Antibody substitutions at the surface of a copper-binding protein

A lysine stands in the middle of this site on the target, a copper-binding protein, with methionines to one side and glutamates to the other. The binder is an antibody Fv, numbered sequentially along each chain.

Target: MNLKIATALVLSLSTAGIARAEITVSEAYARAAMPSAPTGAIYMVLHNDGPEDDRLLAAESEIAAKTMLHGSSESAGGVMKMTGHAQGVVIPAGGSHAFAQGGDHVMLMGLTRSLEQGATVSLVLTFEQAGEMRLEVPVDLER

Starting antibody: VH: DVQLQESGPGLVKPSQSLSLTCTVTGYIKLNSYLLNWIRQFPGNKLEWMGYIYGGEIIVYNPSLKSRISITRDTSKNQFFLQLNSVTTEDTATYYCAIQQRNSFYWGQGTLVTVSA VL: DIVLTQSPTIMSVSPGEKVTLTCSASSSIRKNGLYWYQQKPGSSPKVWIYSASNLASGVPARFSGSGSGTSYSLTISSMEAEDAASYFCLQSSDDSDTFGGGTKLELK

A model of the two together, with the target as the first chain:
């Protein structure tokens, strides 16, 4: 399934000096967050195979002026509302957390060009326990 | 070429509101930029005040959050600062600035003096 | 809030000397969010270095940036008269941006 996911695991292990390097990533993709706007969103599933909870603290990408961990929620009346994750996102021990459309995502702001099908986006994730993880995330505008 | 120009009153009385306009000229789409206000106090200290991005994302300096408002009108290529309840401590040169990943433009700044 | 410290407030350097300006953060900051600005009297600040090490357009190659975590530097390999200016660092985070207090770089 995913030797590309194994590459991400290798990068995660390089930061394991203070953390259990047991986070894996699957189903990562990037797309435009809005039509014609050079704003991107990254979706993925984070798996924690370790015995303790971990927490995604931050995300960074070299292609964005600003990168943020964001969620969305539906208020009464059906209005979608974007919210930040100032305290990070917990990935439960032995479990997983999905960054899926309509929910949590990594927002990429201030891009100089729209994301194009078939390109890749460099992403660095920082976890409280696992440390830094580097990914190359494919752009898939059809998902 | 892209240019930014701040405009508004240069003198404001204490307890009133300070209102500034940033007018952006040149071929750009404001939606794709973080639209910032920054000020520089006497003595040269710089303070980031806040930004607006994409019409929906607004982030303010926490020290100003109770009295600052940043808005925009992309049809006129303008964005705006309002700072309520000013005091003499708000005397500063006010800059507008816009930013993408590797593209940065600043206005020339406008001095606003808050004095009775 | 993250505090950025730049010391000394004024630095005098002879032409041709190597210059190192430092920016220290009260807690770890992201390289992607670390900026340097140059400001000359009567002018607005200009982004000089972004993402800790990337030179903005038009910045001479004698400038470089480096650092990680809580310690960042701007280096001029050989001081020239036109490099005399005030230099500010800035950190950008999800919640806010903050500037350092600046260092005025003077030609001796």
């Amino acid at each position: 399934m995913n030797l590309k996911i194994a590459t991400a695991l290798v990068l995660s292990l390089s930061t394991a000096g203070i953390a259990r390097a047991e986070i894996t990533v699957s189903e990562a993709y990037a797309r435009a967050a809005m039509p014609s706007a050079p704003t991107g969103a990254i979706y993925m599933v984070l798996h924690n195979d370790g015995p303790e909870d971990d927490r995604l603290l931050a995300a960074e990408s070299e292609i964005a002026a600003k990168t943020m961990l964001h969620g969305s929620s539906e208020s009464a009346g059906g209005v979608m509302k974007m919210t930040g994750h100032a305290q990070g996102v917990v990935i439960p021990a032995g479990g997983s957390h999905a960054f899926a459309q309509g929910g949590d995502h990594v927002m990429l702001m201030g891009l100089t060009r729209s994301l194009e099908q078939g390109a890749t986006v460099s992403l660095v994730l920082t976890f409280e326990q696992a440390g830094e993880m580097r990914l190359e995330v494919p752009v898939d505008l059809e998902r | 070429d892209v240019q930014l120009q701040e405009s508004g009153p240069g003198l404001v009385k204490p307890s009133q509101s300070l209102s500034l306009t940033c007018t952006v000229t040149g071929y750009i789409k404001l939606n794709s930029y973080l639209l910032n206000w920054i000020r520089q106090f006497p003595g040269n200290k710089l303070e980031w005040m806040g930004y607006i991005y994409g019409g929906e994302i607004i982030v303010y300096n926490p020290s100003l959050k109770s009295r600052i408002s940043i808005t925009r009108d992309t049809s006129k290529n303008q964005f705006f600062l309002q700072l309520n309840s000013v005091t003499t401590e708000d005397t500063a040169t006010y800059y507008c600035a816009i930013q993408q990943r590797n593209s940065f433009y600043w206005g020339q700044g406008t001095l606003v003096t808050v004095s009775a | 809030d993250i505090v950025l410290t730049q010391s000394p407030t004024i630095m005098s350097v002879s032409p041709g000397e190597k210059v190192t300006l430092t920016c220290s953060a009260s807690s770890s900051i992201r390289k992607n969010g670390l900026y340097w600005y140059q400001q000359k009297p009567g002018s607005s600040p200009k982004v000089w270095i972004y993402s800790a090490s990337n030179l903005a357009s038009g910045v001479p190659a004698r400038f470089s940036g480096s650092g990680s975590g809580t310690s960042y530097s701007l280096t001029i390999s050989s001081m020239e008269a036109e490099d005399a200016a005030s230099y500010f660092c800035l950190q950008s985070s999800d919640d806010s941006d903050t500037f350092g207090g600046g260092t005025k770089l003077e030609l001796k």

That lysine, target Lys66, lies against heavy-chain Leu34 and Tyr51 and makes polar contacts with light-chain CDR3. Nothing here is measured in a lab: both the structures and the effects of substitutions are computed predictions. Each variant is compared with the parent sequence, meaning the best design so far.

1. Phenylalanine goes in place of heavy-chain Tyr53, which rests on target Met109 and hydrogen-bonds to Thr39 and the Pro38 and Gly110 backbones. Predicted affinity decreases sharply. The ring still meets target Met109, but the hydrogen bonds vanish, suggesting that the hydroxyl matters.

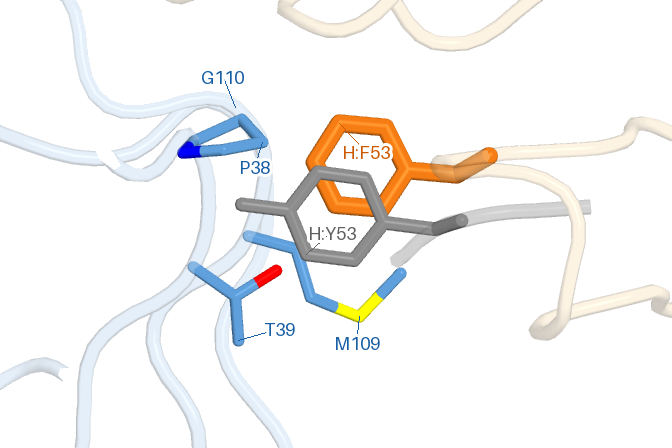
Phenylalanine (orange) in place of heavy-chain Tyr53 (gray), with target Pro38, Thr39, Met109 and Gly110 (blue). Dashes in these pictures mark polar contacts in a single prediction; the text goes by what most predictions agree on, which may be fewer bonds.

2. This variant has histidine in place of heavy-chain Glu56, a CDR2 residue that only grazes target Met82. The modelled interface is about as good, and the parent stays. Histidine finds no lasting partner, so the position seems peripheral.

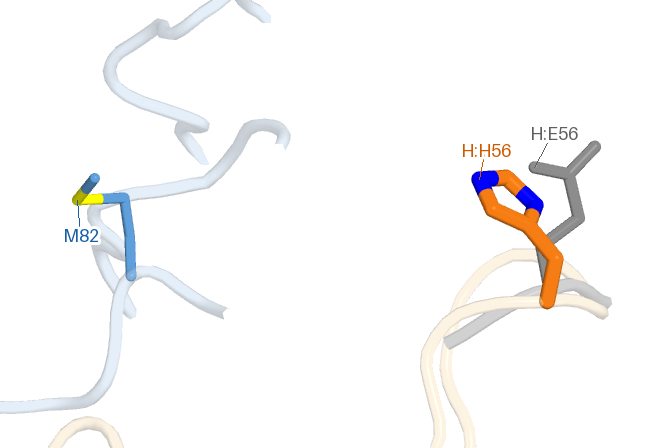
Histidine in place of heavy-chain Glu56, with target Met82.

3. Proline goes in place of light-chain Asp94, which lies against target Met68. The modelled interface improves, and this becomes the parent sequence. Proline contacts target Thr67 as well as Met68, while light-chain Arg30 gains a salt bridge to target Glu60. A nonpolar ring probably suits the methionine better than a carboxylate does.

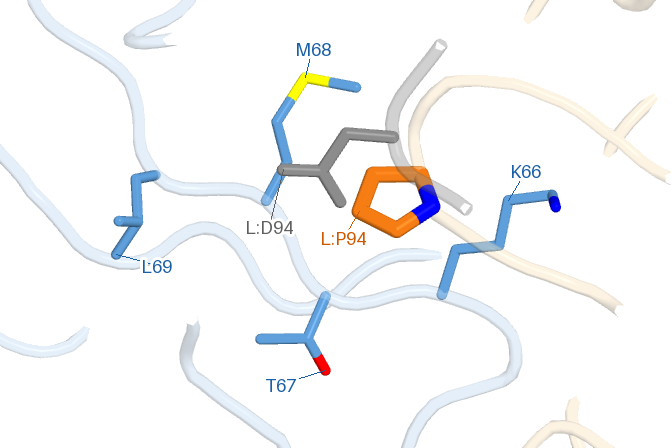
Proline in place of light-chain Asp94, with target Thr67 and Met68.

4. Proline in place of heavy-chain Arg101 comes with arginine in place of light-chain Asn32 and tyrosine in place of light-chain Asp95. Arg101 contacts target Glu62 through Ala64 and Gly110, Asn32 touches target Glu60, and Asp95 has no stable partner. Predicted affinity increases, and all three carry forward. Pro101 lies along target Ile63 through Ala65 and Thr112, and Arg32 adds target Val124, though near the like-charged Arg134. Tyr95 covers target Met68 and Gly84 through Ala86, hydrogen-bonding to the Leu69 and His85 backbones. That added surface may help, but no substitution is isolated.

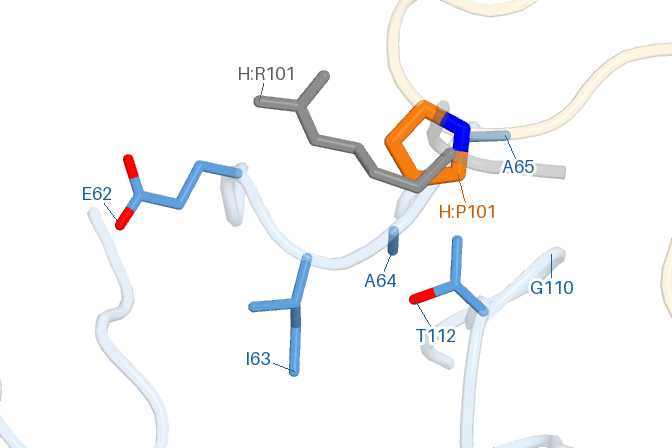
Proline in place of heavy-chain Arg101, with target Glu62 through Ala65, Gly110 and Thr112.

5. Next is tryptophan in place of light-chain Tyr95, which spans target Met68 and the His85 loop. Predicted affinity holds roughly steady, and tyrosine stays. Tryptophan touches target Met68 and His85 without the hydrogen bonds, so aromatic contact may be what counts.

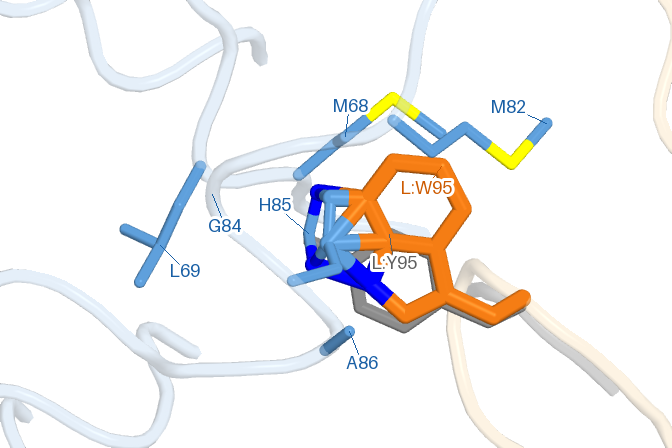
Tryptophan in place of light-chain Tyr95, with target Met68 and His85.

6. The heavy chain takes threonine in place of Asn31, valine in place of Ser32 and glutamine in place of Tyr53. The originals respectively contact the target's Ser36 backbone, Pro38, and the Thr39 and Met109 patch. The modelled interface deteriorates badly. Valine keeps target Pro38, but threonine and glutamine make only glancing contacts. Losing tyrosine is a likely cause, given variant 1, though the others may contribute.

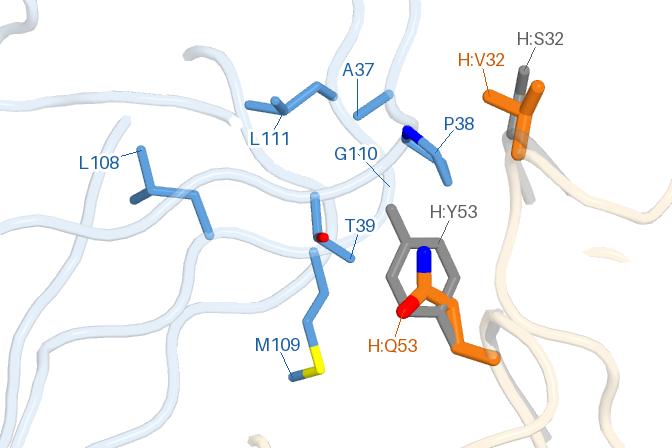
Glutamine and valine in place of heavy-chain Tyr53 and Ser32, with target Pro38, Thr39 and Met109.

7. Here alanine goes in place of heavy-chain Ser32, beside target Pro38, with threonine in place of light-chain Ser92 and glutamine in place of light-chain Asp97. Ser92 hydrogen-bonds to target Lys66, and Asp97 forms a salt bridge with it. The combination is predicted to impair binding severely. Alanine still touches target Pro38, but the new light-chain residues scarcely reach the lysine, plausibly leaving its charge poorly satisfied.

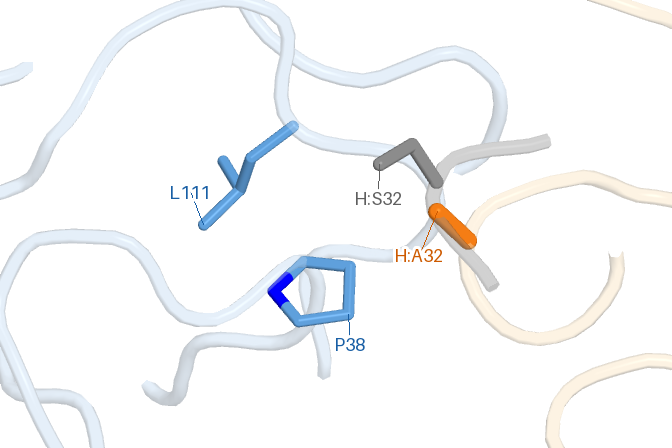
Alanine in place of heavy-chain Ser32, with target Pro38 and Leu111.

8. Tyrosine goes in place of heavy-chain Leu34, which nestles against target Lys66 and Met109. Predicted affinity decreases steeply. Tyrosine hydrogen-bonds to both residues' backbones, yet heavy-chain Tyr53, Gln99 and Pro101 each lose some contact. The larger ring may wedge its neighbours away from the target.

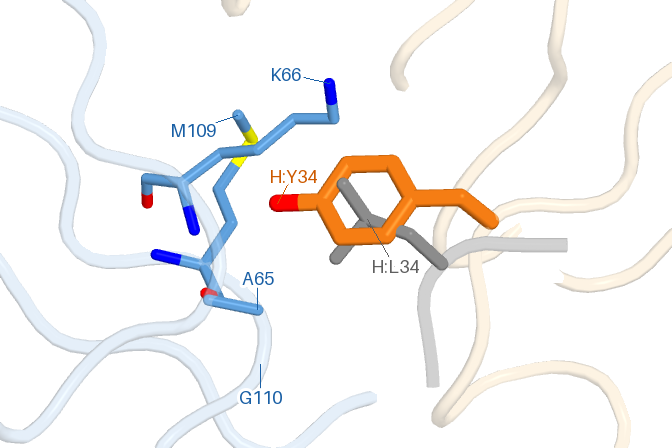
Tyrosine in place of heavy-chain Leu34, with target Lys66 and Met109.

9. The heavy chain receives alanine in place of Asn31, asparagine in place of Glu56 and glutamate in place of Gln99. Asn31 hydrogen-bonds to the target's Ser36 backbone, Glu56 now brushes target Met34, and Gln99 rests on target Ala65. The modelled interface fares much the same, so none is kept. Glu99 forms a salt bridge with target Lys66, while Ala31 and Asn56 make no lasting contact. Gains and losses may cancel.

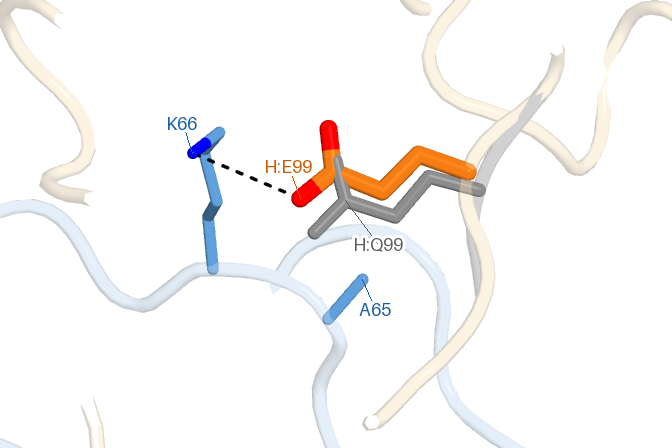
Glutamate in place of heavy-chain Gln99, with target Ala65 and Lys66.

10. Serine in place of heavy-chain Asn31 and arginine in place of heavy-chain Ser32 join phenylalanine in place of light-chain Pro94. The originals respectively touch target Ser36, Pro38, and Thr67 with Met68. A large decrease in predicted affinity follows. Ser31 loses the hydrogen bond, the arginine still meets target Pro38, and Phe94 trades proline's contacts for a backbone hydrogen bond to target Lys66. Added bulk at either enlarged position could be responsible.

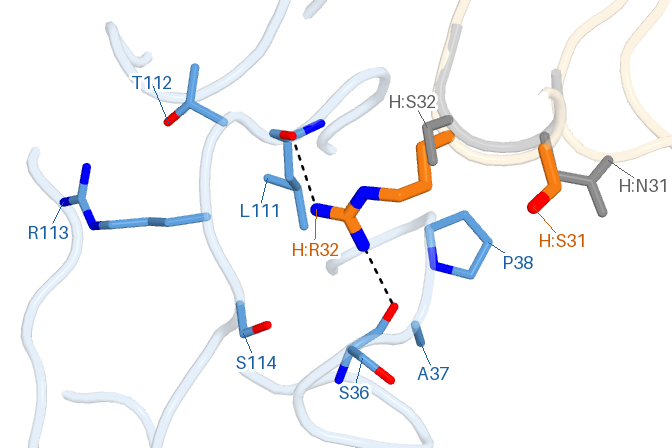
Arginine and serine in place of heavy-chain Ser32 and Asn31, with target Ser36, Pro38 and Leu111.

11. This variant puts tryptophan in place of heavy-chain Pro101, histidine in place of heavy-chain Asn102 and serine in place of light-chain Gly33. Pro101 contacts target Ile63 through Ala65 and Thr112, Asn102 has no regular partner, and Gly33 grazes target Glu60. The set is predicted to improve binding and enters the parent sequence. Trp101 lies against target Ile63 and Thr112 and hydrogen-bonds to the Glu62 and Gly110 backbones. His102 and Ser33 only skim the target, making tryptophan a plausible but unproven source of the gain.

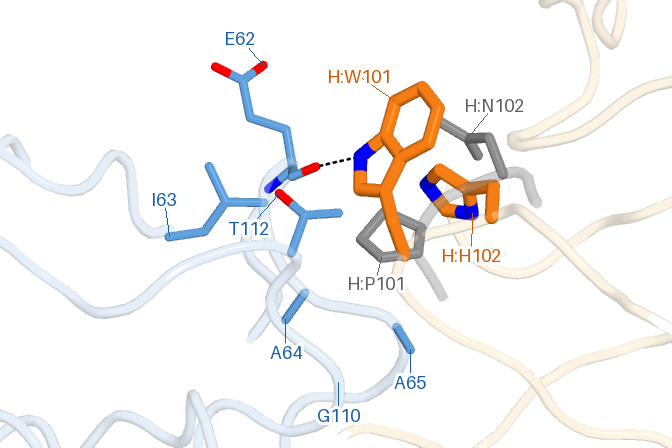
Tryptophan and histidine in place of heavy-chain Pro101 and Asn102, with target Glu62, Ile63, Gly110 and Thr112.

12. The light chain takes lysine in place of Arg30, valine in place of Arg32 and lysine in place of Ser92. Both arginines form salt bridges with target Glu60, Arg32 also pairs with target Glu132, and Ser92 hydrogen-bonds to target Lys66. The modelled interface deteriorates greatly. Lys30 pairs with target Glu132, but the Glu60 bridges disappear, and Lys92 bonds to the target's Ala65 backbone. Poorer charge pairing and repulsion near target Lys66 are both possible causes.

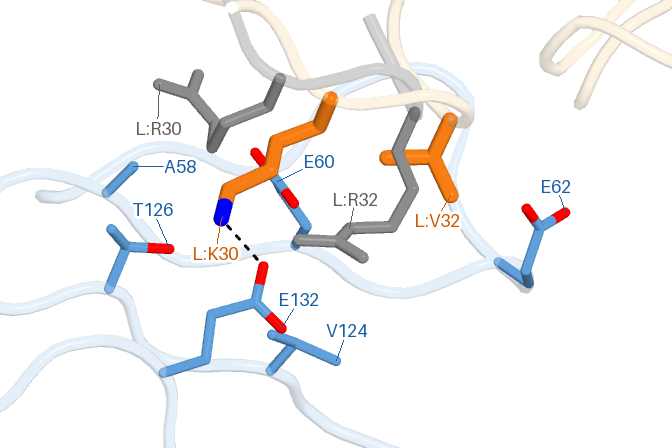
Lysine and valine in place of light-chain Arg30 and Arg32, with target Glu60, Glu62 and Glu132.

13. Glycine goes in place of heavy-chain Ser32, which leans on target Pro38. Predicted affinity is essentially unchanged, and serine stays. Glycine only brushes that loop, while heavy-chain Gln100 gains contact with target Gly110. The serine side chain appears dispensable.

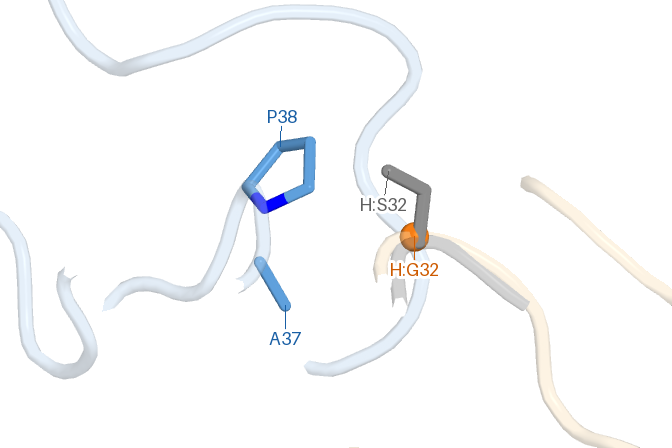
Glycine in place of heavy-chain Ser32, with target Ala37 and Pro38.

14. Aspartate in place of heavy-chain Tyr53 accompanies tryptophan in place of light-chain Ser93 and methionine in place of light-chain Pro94. Tyr53 contacts target Thr39, Met109 and Gly110, the Ser93 backbone bonds to target Lys66, and Pro94 touches target Thr67 and Met68. Together they are predicted to impair binding heavily. The antibody shifts: Asp53 keeps only the hydrogen bond to target Thr39, and both new light-chain residues land on target Ala58. Disturbing several anchors at once probably explains the move.

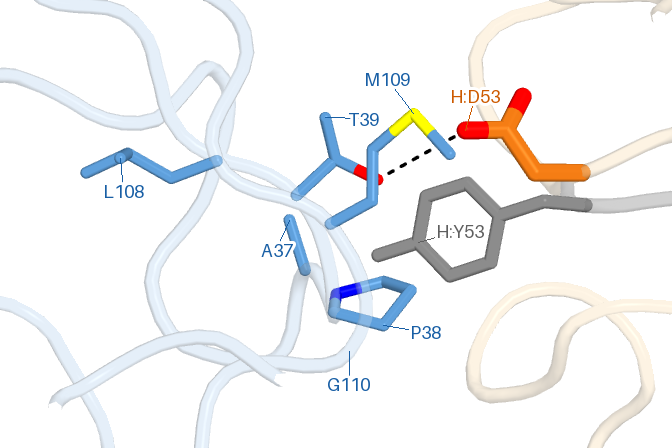
Aspartate in place of heavy-chain Tyr53, with target Thr39, Met109 and Gly110.

The best design is variant 11, whose predicted affinity is far above that of the starting antibody. Its substitutions are heavy-chain Trp101 and His102, and light-chain Arg32, Ser33, Pro94 and Tyr95.

Final antibody: VH: DVQLQESGPGLVKPSQSLSLTCTVTGYIKLNSYLLNWIRQFPGNKLEWMGYIYGGEIIVYNPSLKSRISITRDTSKNQFFLQLNSVTTEDTATYYCAIQQWHSFYWGQGTLVTVSA VL: DIVLTQSPTIMSVSPGEKVTLTCSASSSIRKRSLYWYQQKPGSSPKVWIYSASNLASGVPARFSGSGSGTSYSLTISSMEAEDAASYFCLQSSPYSDTFGGGTKLELK

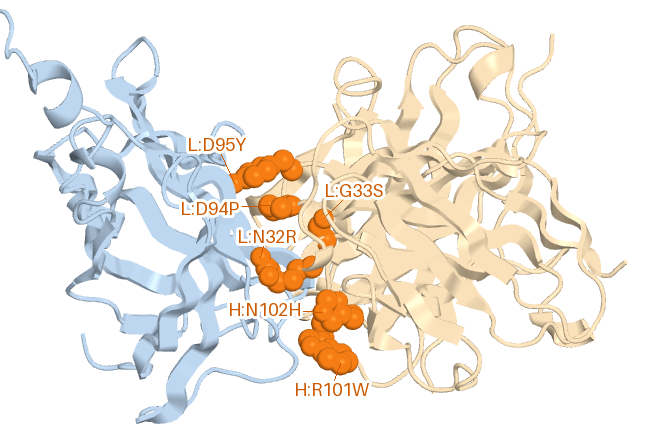
The final complex, with the target pale blue, the antibody pale orange and side chains that differ from the start as orange spheres.

The predictions favor surrounding target Lys66 with light-chain Ser92, the Ser93 backbone and acidic Asp97, with leucine rather than a bulkier tyrosine at heavy-chain position 34. Heavy-chain position 53 prefers tyrosine, apparently for both its ring on target Met109 and its hydroxyl by Thr39. Target Met68 is best met by proline at light-chain position 94 and an aromatic at 95.

On evidence from combined substitutions, the predictions also favor tryptophan at heavy-chain position 101 and arginines at light-chain positions 30 and 32, facing the target's glutamates. Heavy-chain position 56 looks permissive, and heavy-chain position 32 accepts serine or glycine. The modelled results argue against removing the heavy-chain Tyr53 hydroxyl, crowding target Lys66, or replacing that lysine's polar partners with residues that fail to reach it or share its charge.